Scientist: The surface this minibinder covers is a largely hydrophobic stretch of helices and loops, dotted with tyrosines and a few charges. It belongs to a bacterial transposase helix-turn-helix domain-containing protein.

The target sequence is: MHLTYARISKHPYNFIRITGLRLETFEQLVLKVRPLFEELESSKLRHGRMSHLPTLEDKLLCVLMYYRTYISHVFLGYLFNLHNPNICRLLRKMEPLLAKKISIKKIVA

The starting binder is: SRREAQAALGYPPPKAKGPQPNTTFDEVKKMSAEELKQAAREYLAARGPSPDSDFGQFLMEFFDEMEAQ

Predicted complex (target, then binder):
């Protein structure tokens, strides 16, 4: 058993507990990030292996949980069934998208 | 940068750097629920929200649920 967006989104209260965001706010974040993410994905070659976090929602959930909690990459990886290098890679990939011109303060809090 | 992303989202700045346990993913997978909960308390006390916070309570419940499965 491991954390997924599909599982935790069924539990809006627990979603707030682990991310600090209401589910609705998170969904707005996903809408804003998706075009940037898809542009990034279209600009690189695929590695030929499936991602352990298959959806953008799962990727963002993992990143936000790290930002809220700062638990170690090992524990975060255990919760999401990812090895440590995949967590580090995920953070390096997603952080520039989140830091860019997304006006998220209107959505979060 | 990570700091910029956190600020844009409204998350607080991280705690100061401290030692991180060198427990591997394979070692964590072998831990009992009680071992996982103890390790999580130590991580949270050092770096994150309190073990008694909403997040800390979620982790304790989650590890118990995983063992029960």
């Amino acid at each position: 058993m491991h954390l997924t967006y599909a599982r935790i989104s069924k539990h809006p209260y627990n979603f707030i507990r682990i991310t600090g965001l209401r589910l609705e706010t998170f969904e707005q974040l996903v809408l804003k990030v998706r075009p940037l993410f898809e542009e990034l994905e279209s600009s690189k070659l695929r590695h030929g292996r499936m991602s352990h976090l298959p959806t953008l929602e799962d990727k963002l959930l993992c990143v936000l949980m790290y930002y809220r909690t700062y638990i170690s990459h090992v524990f975060l990886g255990y919760l999401f069934n990812l090895h440590n290098p995949n967590i580090c890679r995920l953070l390096r990939k997603m952080e520039p998208l989140l830091a860019k011109k997304i006006s998220i303060k209107k959505i979060v809090a | 940068s990570r700091r910029e992303a956190q600020a844009a989202l409204g998350y607080p700045p991280p705690k100061a750097k401290g030692p991180q346990p060198n427990t591997t993913f394979d070692e964590v997978k072998k831990m009992s629920a009680e071992e996982l909960k103890q390790a999580a308390r130590e991580y949270l006390a050092a770096r994150g929200p309190s073990p008694d916070s909403d997040f800390g309570q979620f982790l304790m419940e989650f590890f118990d649920e995983m063992e029960a499965q």

How should I read the variants?

Colleague: Structures and outcomes alike are computed predictions, untested by experiment. Each trial mutates the template, the best binder so far, and is compared with it.

Scientist: Take Tyr43 to Val, in the binder's third helix. The tyrosine hydrogen-bonds to target Ser72 and rests against Phe75. Is binding gained or reduced?

Colleague: Neither; predicted binding is about the same, so the template stays. Valine gives up the hydrogen bond but touches target Ile71 and Phe75, while binder Gln20 and Arg47 pick up contacts nearby. These gains may offset the loss.

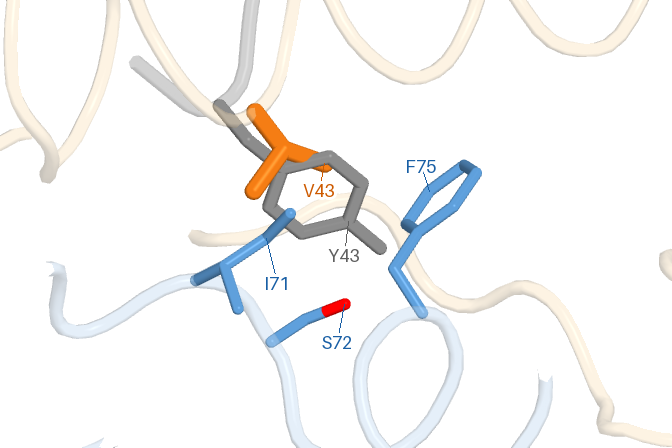
Tyr43 to Val, with the old side chain gray, the new one orange, and target Ile71, Ser72 and Phe75 blue. The close-ups each come from a single predicted structure, whose polar contacts are dashed; a bond that most other predictions lack is treated as absent in the text.

Scientist: Leu9, in the first helix, touches target Leu29 and Tyr67. Can I order Leu9 to Phe without worrying about losing binding?

Colleague: Yes, binding is expected to hold steady, though the template keeps leucine. The ring meets target Leu21, Leu29 and Leu64, while some contacts elsewhere drop away. This greasy patch seems to accept either hydrophobic side chain.

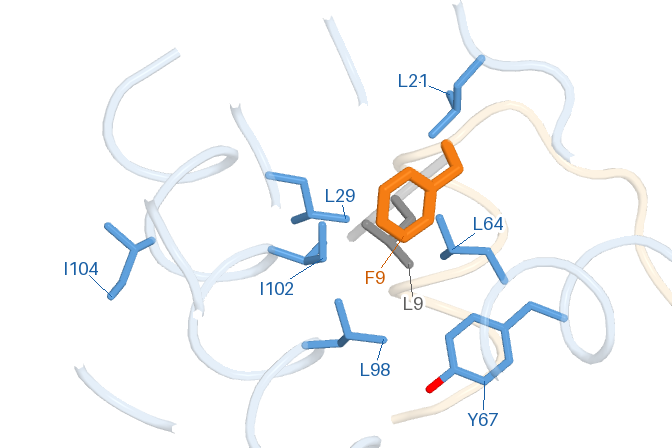
Leu9 to Phe, with target Leu21, Leu29, Leu64 and Tyr67.

Scientist: Weaker or stronger with Leu9 to Lys, at that same spot by target Leu29 and Tyr67?

Colleague: Weaker, by prediction, so leucine stays. The binder cannot be placed reliably, perhaps because a charge is costly to bury among hydrophobic residues.

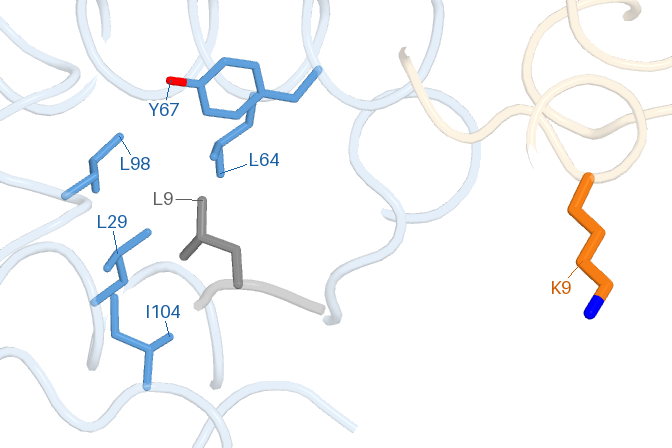
Leu9 to Lys, overlaid on the template's pose, with target Leu29, Leu64 and Tyr67.

Scientist: Ala5, also in the first helix, sits against target Tyr67, Leu98 and Ala99. Does Ala5 to Ile gain or lose binding?

Colleague: It gains predicted binding and becomes the template. Isoleucine keeps those neighbours and reaches target Ile102, probably filling hydrophobic space that alanine left empty. The gain comes even though binder Leu9 slips away from target Leu29 and Tyr67.

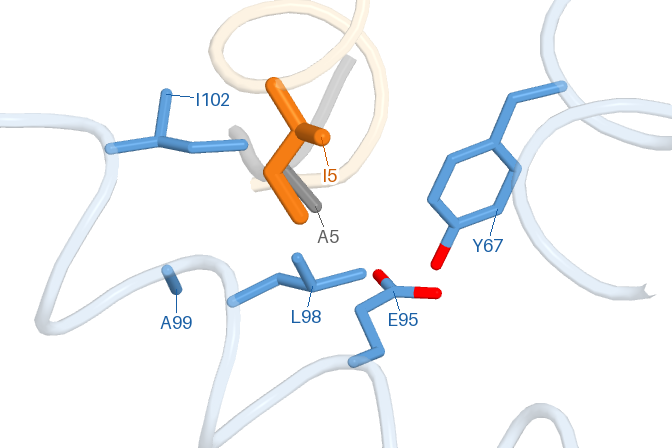
Ala5 to Ile, with target Tyr67, Leu98, Ala99 and Ile102.

Scientist: Gly48, in the loop after the third helix, only grazes target Thr69. Can I safely order Gly48 to Gln?

Colleague: Yes, modelled binding holds, but the template is unchanged. Glutamine also just brushes Thr69, so its extra atoms apparently add little.

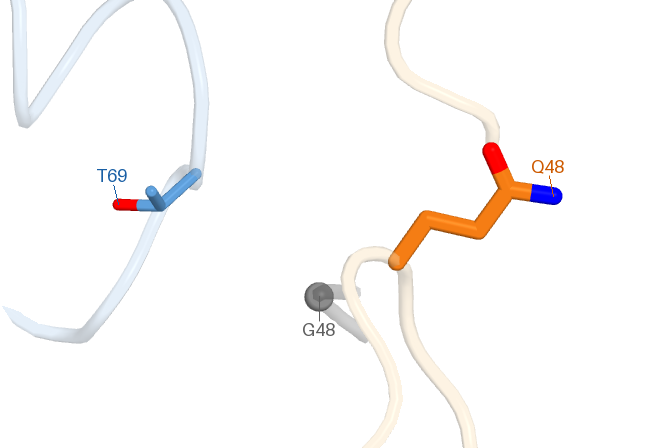
Gly48 to Gln, with target Thr69.

Scientist: Arg2, in the first helix, touches target Tyr67 and forms a salt bridge with Glu95. Leu36, in the binder's third helix, lies against target Tyr78. Weaker or stronger with Arg2 to Thr plus Leu36 to Gly?

Colleague: Weaker in the prediction, and neither is kept. Threonine still touches Tyr67, but a backbone hydrogen bond to Glu95 replaces the salt bridge. Glycine loses Tyr78 and may loosen its helix. Either mutation could be responsible.

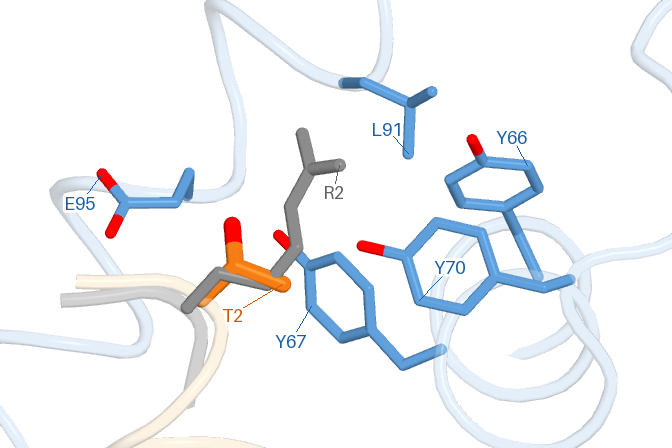
Arg2 to Thr, with target Tyr67 and Glu95.

Scientist: Ala39, in the third helix, contacts target Phe75. Is binding gained or reduced with Ala39 to Trp?

Colleague: Neither, as computed, so alanine stays. Tryptophan touches target Val74 as well as Phe75. There seems to be room for bulk here, but little reward for it.

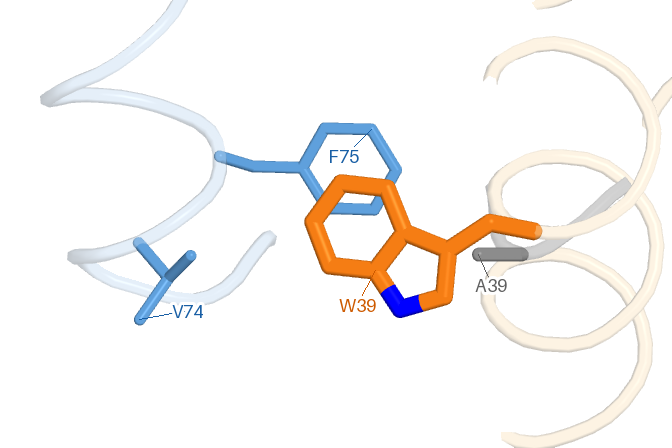
Ala39 to Trp, with target Val74 and Phe75.

Scientist: In the fourth helix, Phe55 nestles among target Ile18, Met65, Thr69 and Ile71, and binder Met66 touches target Tyr78. Can I order Phe55 to Asp with Met66 to Tyr and keep binding?

Colleague: No, predicted binding drops sharply, and the pair is discarded. No dependable pose emerges. Putting a carboxylate into a hydrophobic pocket is a plausible cause, but this trial cannot separate the mutations.

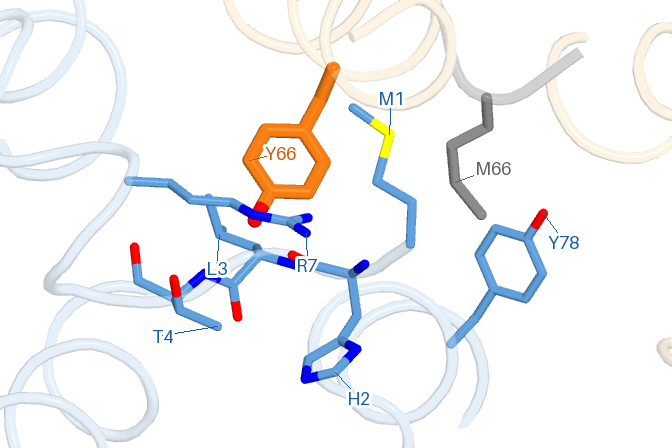
Met66 to Tyr, overlaid on the template's pose, with target Met1, Leu3 and Tyr78.

Scientist: Gly10, in the loop after the first helix, skims target Val108. Weaker or stronger with Gly10 to Met?

Colleague: Predicted to be weaker, so glycine stays. Methionine finds no lasting partner, and binder Arg2 loses its salt bridge to target Glu95. The turn may need glycine's backbone freedom, though the contacts don't establish that.

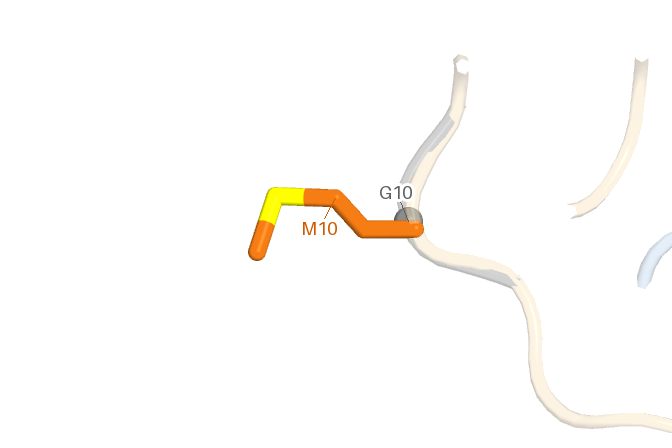
Gly10 to Met, with no target residue near enough to draw.

Scientist: Next door, Tyr11 hydrogen-bonds to the backbone of target Thr19 and lies against that residue, Leu64, Tyr67 and Arg68. Is binding gained or reduced with Tyr11 to Asn?

Colleague: Greatly reduced in the prediction, so tyrosine stays. The binder's placement becomes uncertain. Asparagine is probably too short and polar to fill the ring's place or reach the same backbone partner.

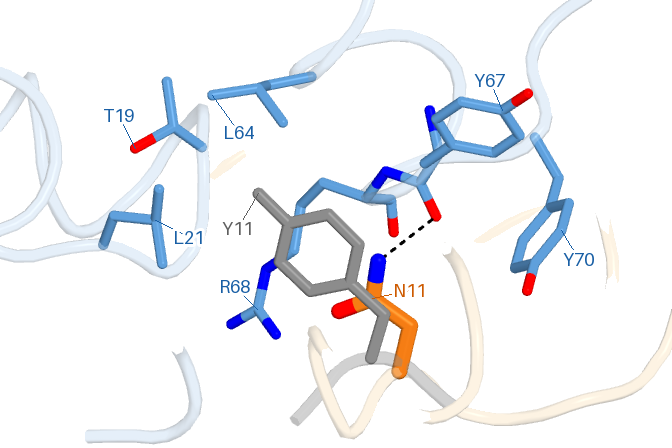
Tyr11 to Asn, with target Thr19, Leu64, Tyr67 and Arg68.

Scientist: On the current template, Tyr43 hydrogen-bonds to the backbone of target Tyr70 and touches Ile71 and Ser72. Can I order Tyr43 to Val here without losing binding?

Colleague: Yes, binding is predicted to improve, and this becomes the template. Valine contacts target Ile71, Ser72 and Phe75, and binder Phe25 regains target Tyr78. The same mutation was neutral before binder Ile5 arrived, when the tyrosine had different contacts, so its value seems to depend on how the rest of the binder sits.

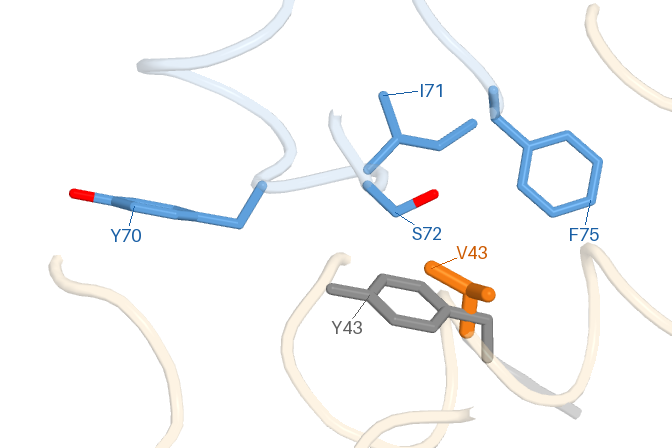
Tyr43 to Val, with target Tyr70, Ile71, Ser72 and Phe75.

Scientist: Loop residue Pro49 touches target Thr69. Asp54, in the binder's fourth helix, touches target Arg17 and forms a salt bridge with Arg68. Weaker or stronger with Pro49 to Ile plus Asp54 to Glu?

Colleague: Stronger, as modelled, and both enter the template. Isoleucine stays on Thr69, while glutamate makes its salt bridge with Arg17. The longer acid may pair more comfortably, or isoleucine may suit the loop better; neither can be credited alone.

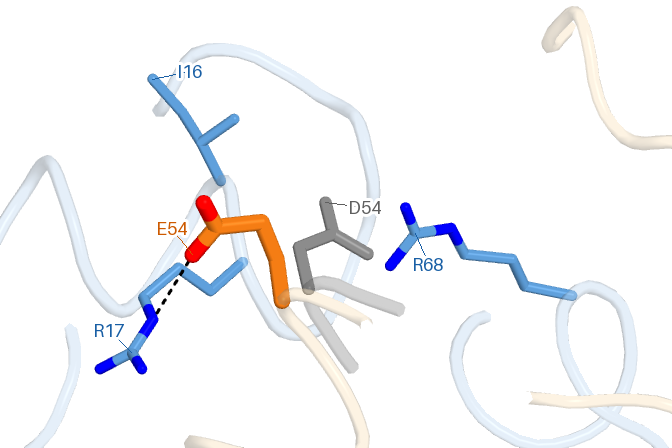
Asp54 to Glu, with target Arg17 and Arg68.

Scientist: Pro14, in the binder's long loop, rests on target Tyr70. Does Pro14 to Leu raise or lower binding?

Colleague: It lowers predicted binding, so proline stays. Leucine still touches Tyr70, so the contacts don't explain it. Proline's rigidity may help hold the loop in shape.

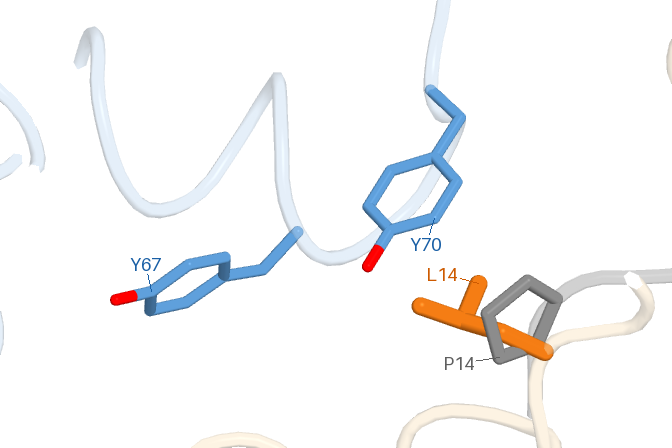
Pro14 to Leu, with target Tyr67 and Tyr70.

Scientist: Back to Tyr11, with its ring contacts and its hydrogen bond to target Thr19. Is Tyr11 to Phe safe to order?

Colleague: No, binding is expected to drop, and the template stands. Phenylalanine keeps the ring's neighbours and adds target Leu21, but cannot make the hydrogen bond. That suggests the hydroxyl itself matters, and the larger loss with asparagine suggests the ring does too.

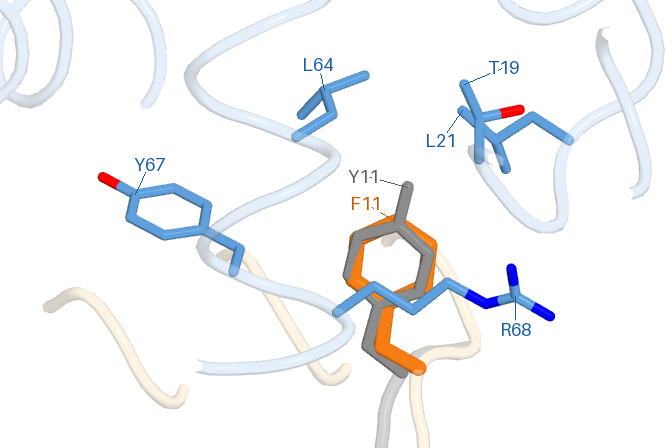
Tyr11 to Phe, with target Thr19, Leu21, Leu64, Tyr67 and Arg68.

Scientist: Phe58, in the fourth helix, lies against target Ile8, Asn14 and Ile18. Weaker or stronger with Phe58 to Pro?

Colleague: Far weaker, by prediction, and it is not kept. Proline touches target Arg17 and Ile18 but misses Ile8 and Asn14. Besides removing the ring, it probably distorts the helix, since it lacks a backbone amide hydrogen.

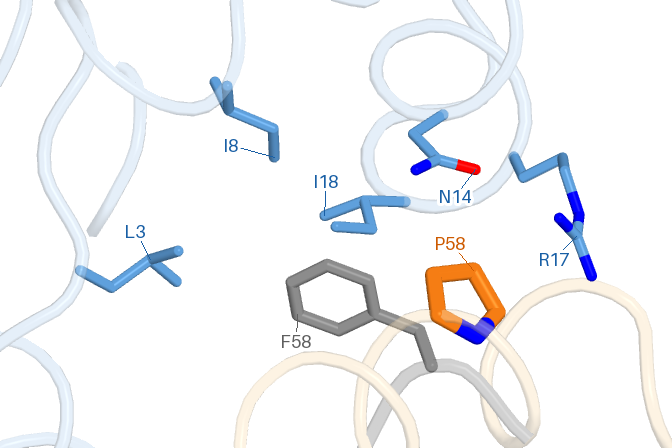
Phe58 to Pro, with target Ile8, Asn14, Arg17 and Ile18.

Scientist: Now pair Phe58 to Asp, at that same patch, with Gln69 to Val, where the binder's last residue touches target Met1. Is binding gained or reduced?

Colleague: Heavily reduced in the prediction, so neither carries forward. There is no trustworthy pose to inspect. A charge beside target Ile8 and Ile18 would likely be unfavorable, although the valine may contribute.

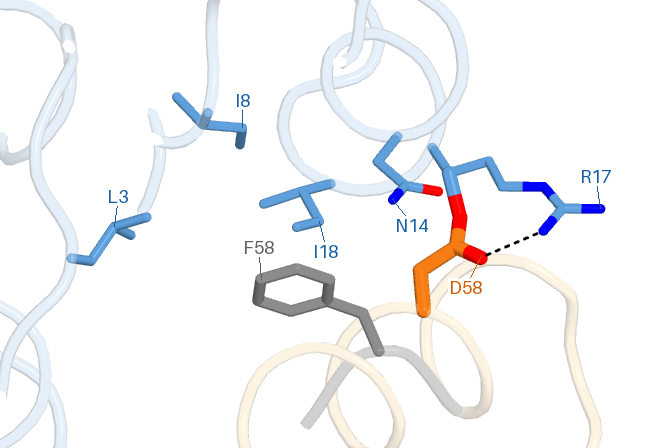
Phe58 to Asp, with target Ile8, Asn14, Arg17 and Ile18.

Scientist: Gln6, in the first helix, hydrogen-bonds to target Tyr70 and the backbone of Tyr67. Binder Glu54 pairs with target Arg17. Can I order Gln6 to Arg plus Glu54 to Asp without worry?

Colleague: No, modelled binding falls, and the template stays. Arginine keeps the bond to Tyr70 but loses the one to Tyr67, while the shorter aspartate touches Arg17 without a salt bridge. Either lost polar link could account for the drop.

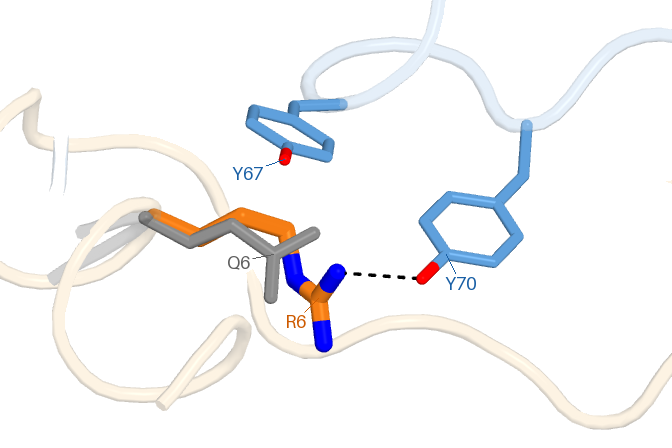
Gln6 to Arg, with target Tyr67 and Tyr70.

Scientist: Val28, in the second helix, contacts target Val74 and Tyr78. Weaker or stronger with Val28 to Tyr?

Colleague: Predicted to be stronger, and it becomes the template. Tyrosine keeps both neighbours and adds target Phe75, plausibly covering this aromatic patch more fully. Contacts shift elsewhere too: binder Gln20 gains a hydrogen bond to the backbone of target Ser72, while binder Phe63 and Met66 leave target Tyr78.

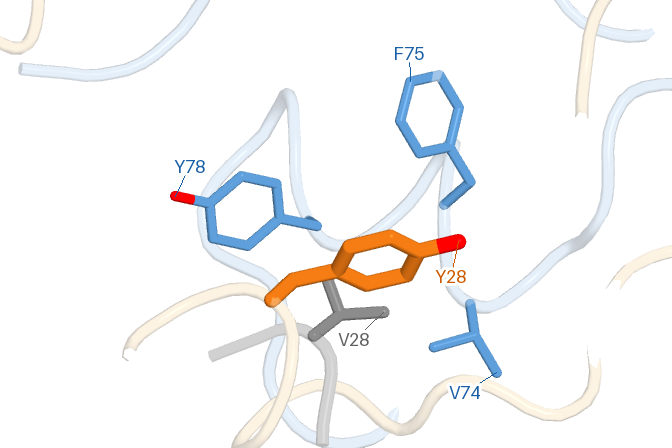
Val28 to Tyr, with target Val74, Phe75 and Tyr78.

Scientist: Binder Phe58 now touches target Ile8, Asn14, Arg17 and Ile18. Is binding gained or reduced with Phe58 to Leu?

Colleague: Reduced, as computed, so phenylalanine stays. Leucine loses Ile8 but keeps the others. Being hydrophobic and comfortable in a helix, it does less harm than proline, yet it apparently lacks the ring's reach.

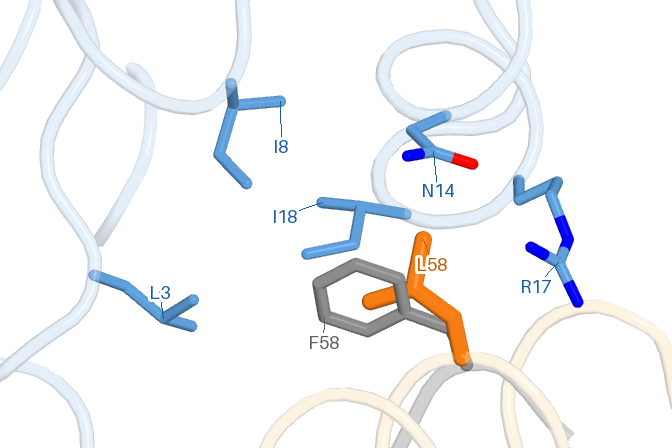
Phe58 to Leu, with target Ile8, Asn14, Arg17 and Ile18.

Scientist: Which design comes out best overall?

Colleague: The one carrying Ala5 to Ile, Val28 to Tyr, Tyr43 to Val, Pro49 to Ile and Asp54 to Glu. It ranks far above the start in predicted binding, with a confidently modelled interface.

Its sequence is: SRREIQAALGYPPPKAKGPQPNTTFDEYKKMSAEELKQAAREVLAARGISPDSEFGQFLMEFFDEMEAQ

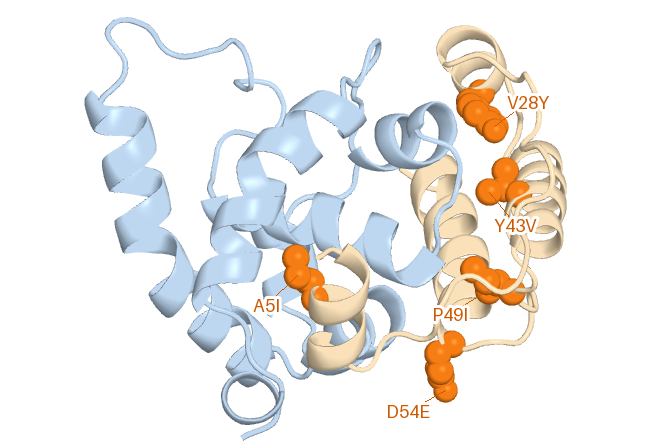
The final complex, with the target pale blue, the binder pale orange, and side chains that differ from the start as orange spheres.

Scientist: So what does this target want from a binder?

Colleague: The predictions favor well-fitted hydrophobic side chains supported by specific polar links. Near the binder's beginning, that means isoleucine at position 5 against target Leu98 and Ile102, leucine or phenylalanine at 9, and tyrosine at 11, whose hydroxyl reaches the backbone of target Thr19. Around target Phe75, they favor an aromatic tyrosine at binder position 28 and, with Ile5 present, a compact valine at 43. Around target Ile18, they favor phenylalanine at binder position 58 and probably at 55.

The best design also pairs binder Arg2 with target Glu95 and binder Glu54 with target Arg17, and has Gln6 and Ile49, though the evidence for these comes only from paired mutations. The predictions argue against charges facing the hydrophobic patches, proline within the fourth helix, and replacing binder Gly10 or Pro14, which may shape the loop that presents Tyr11.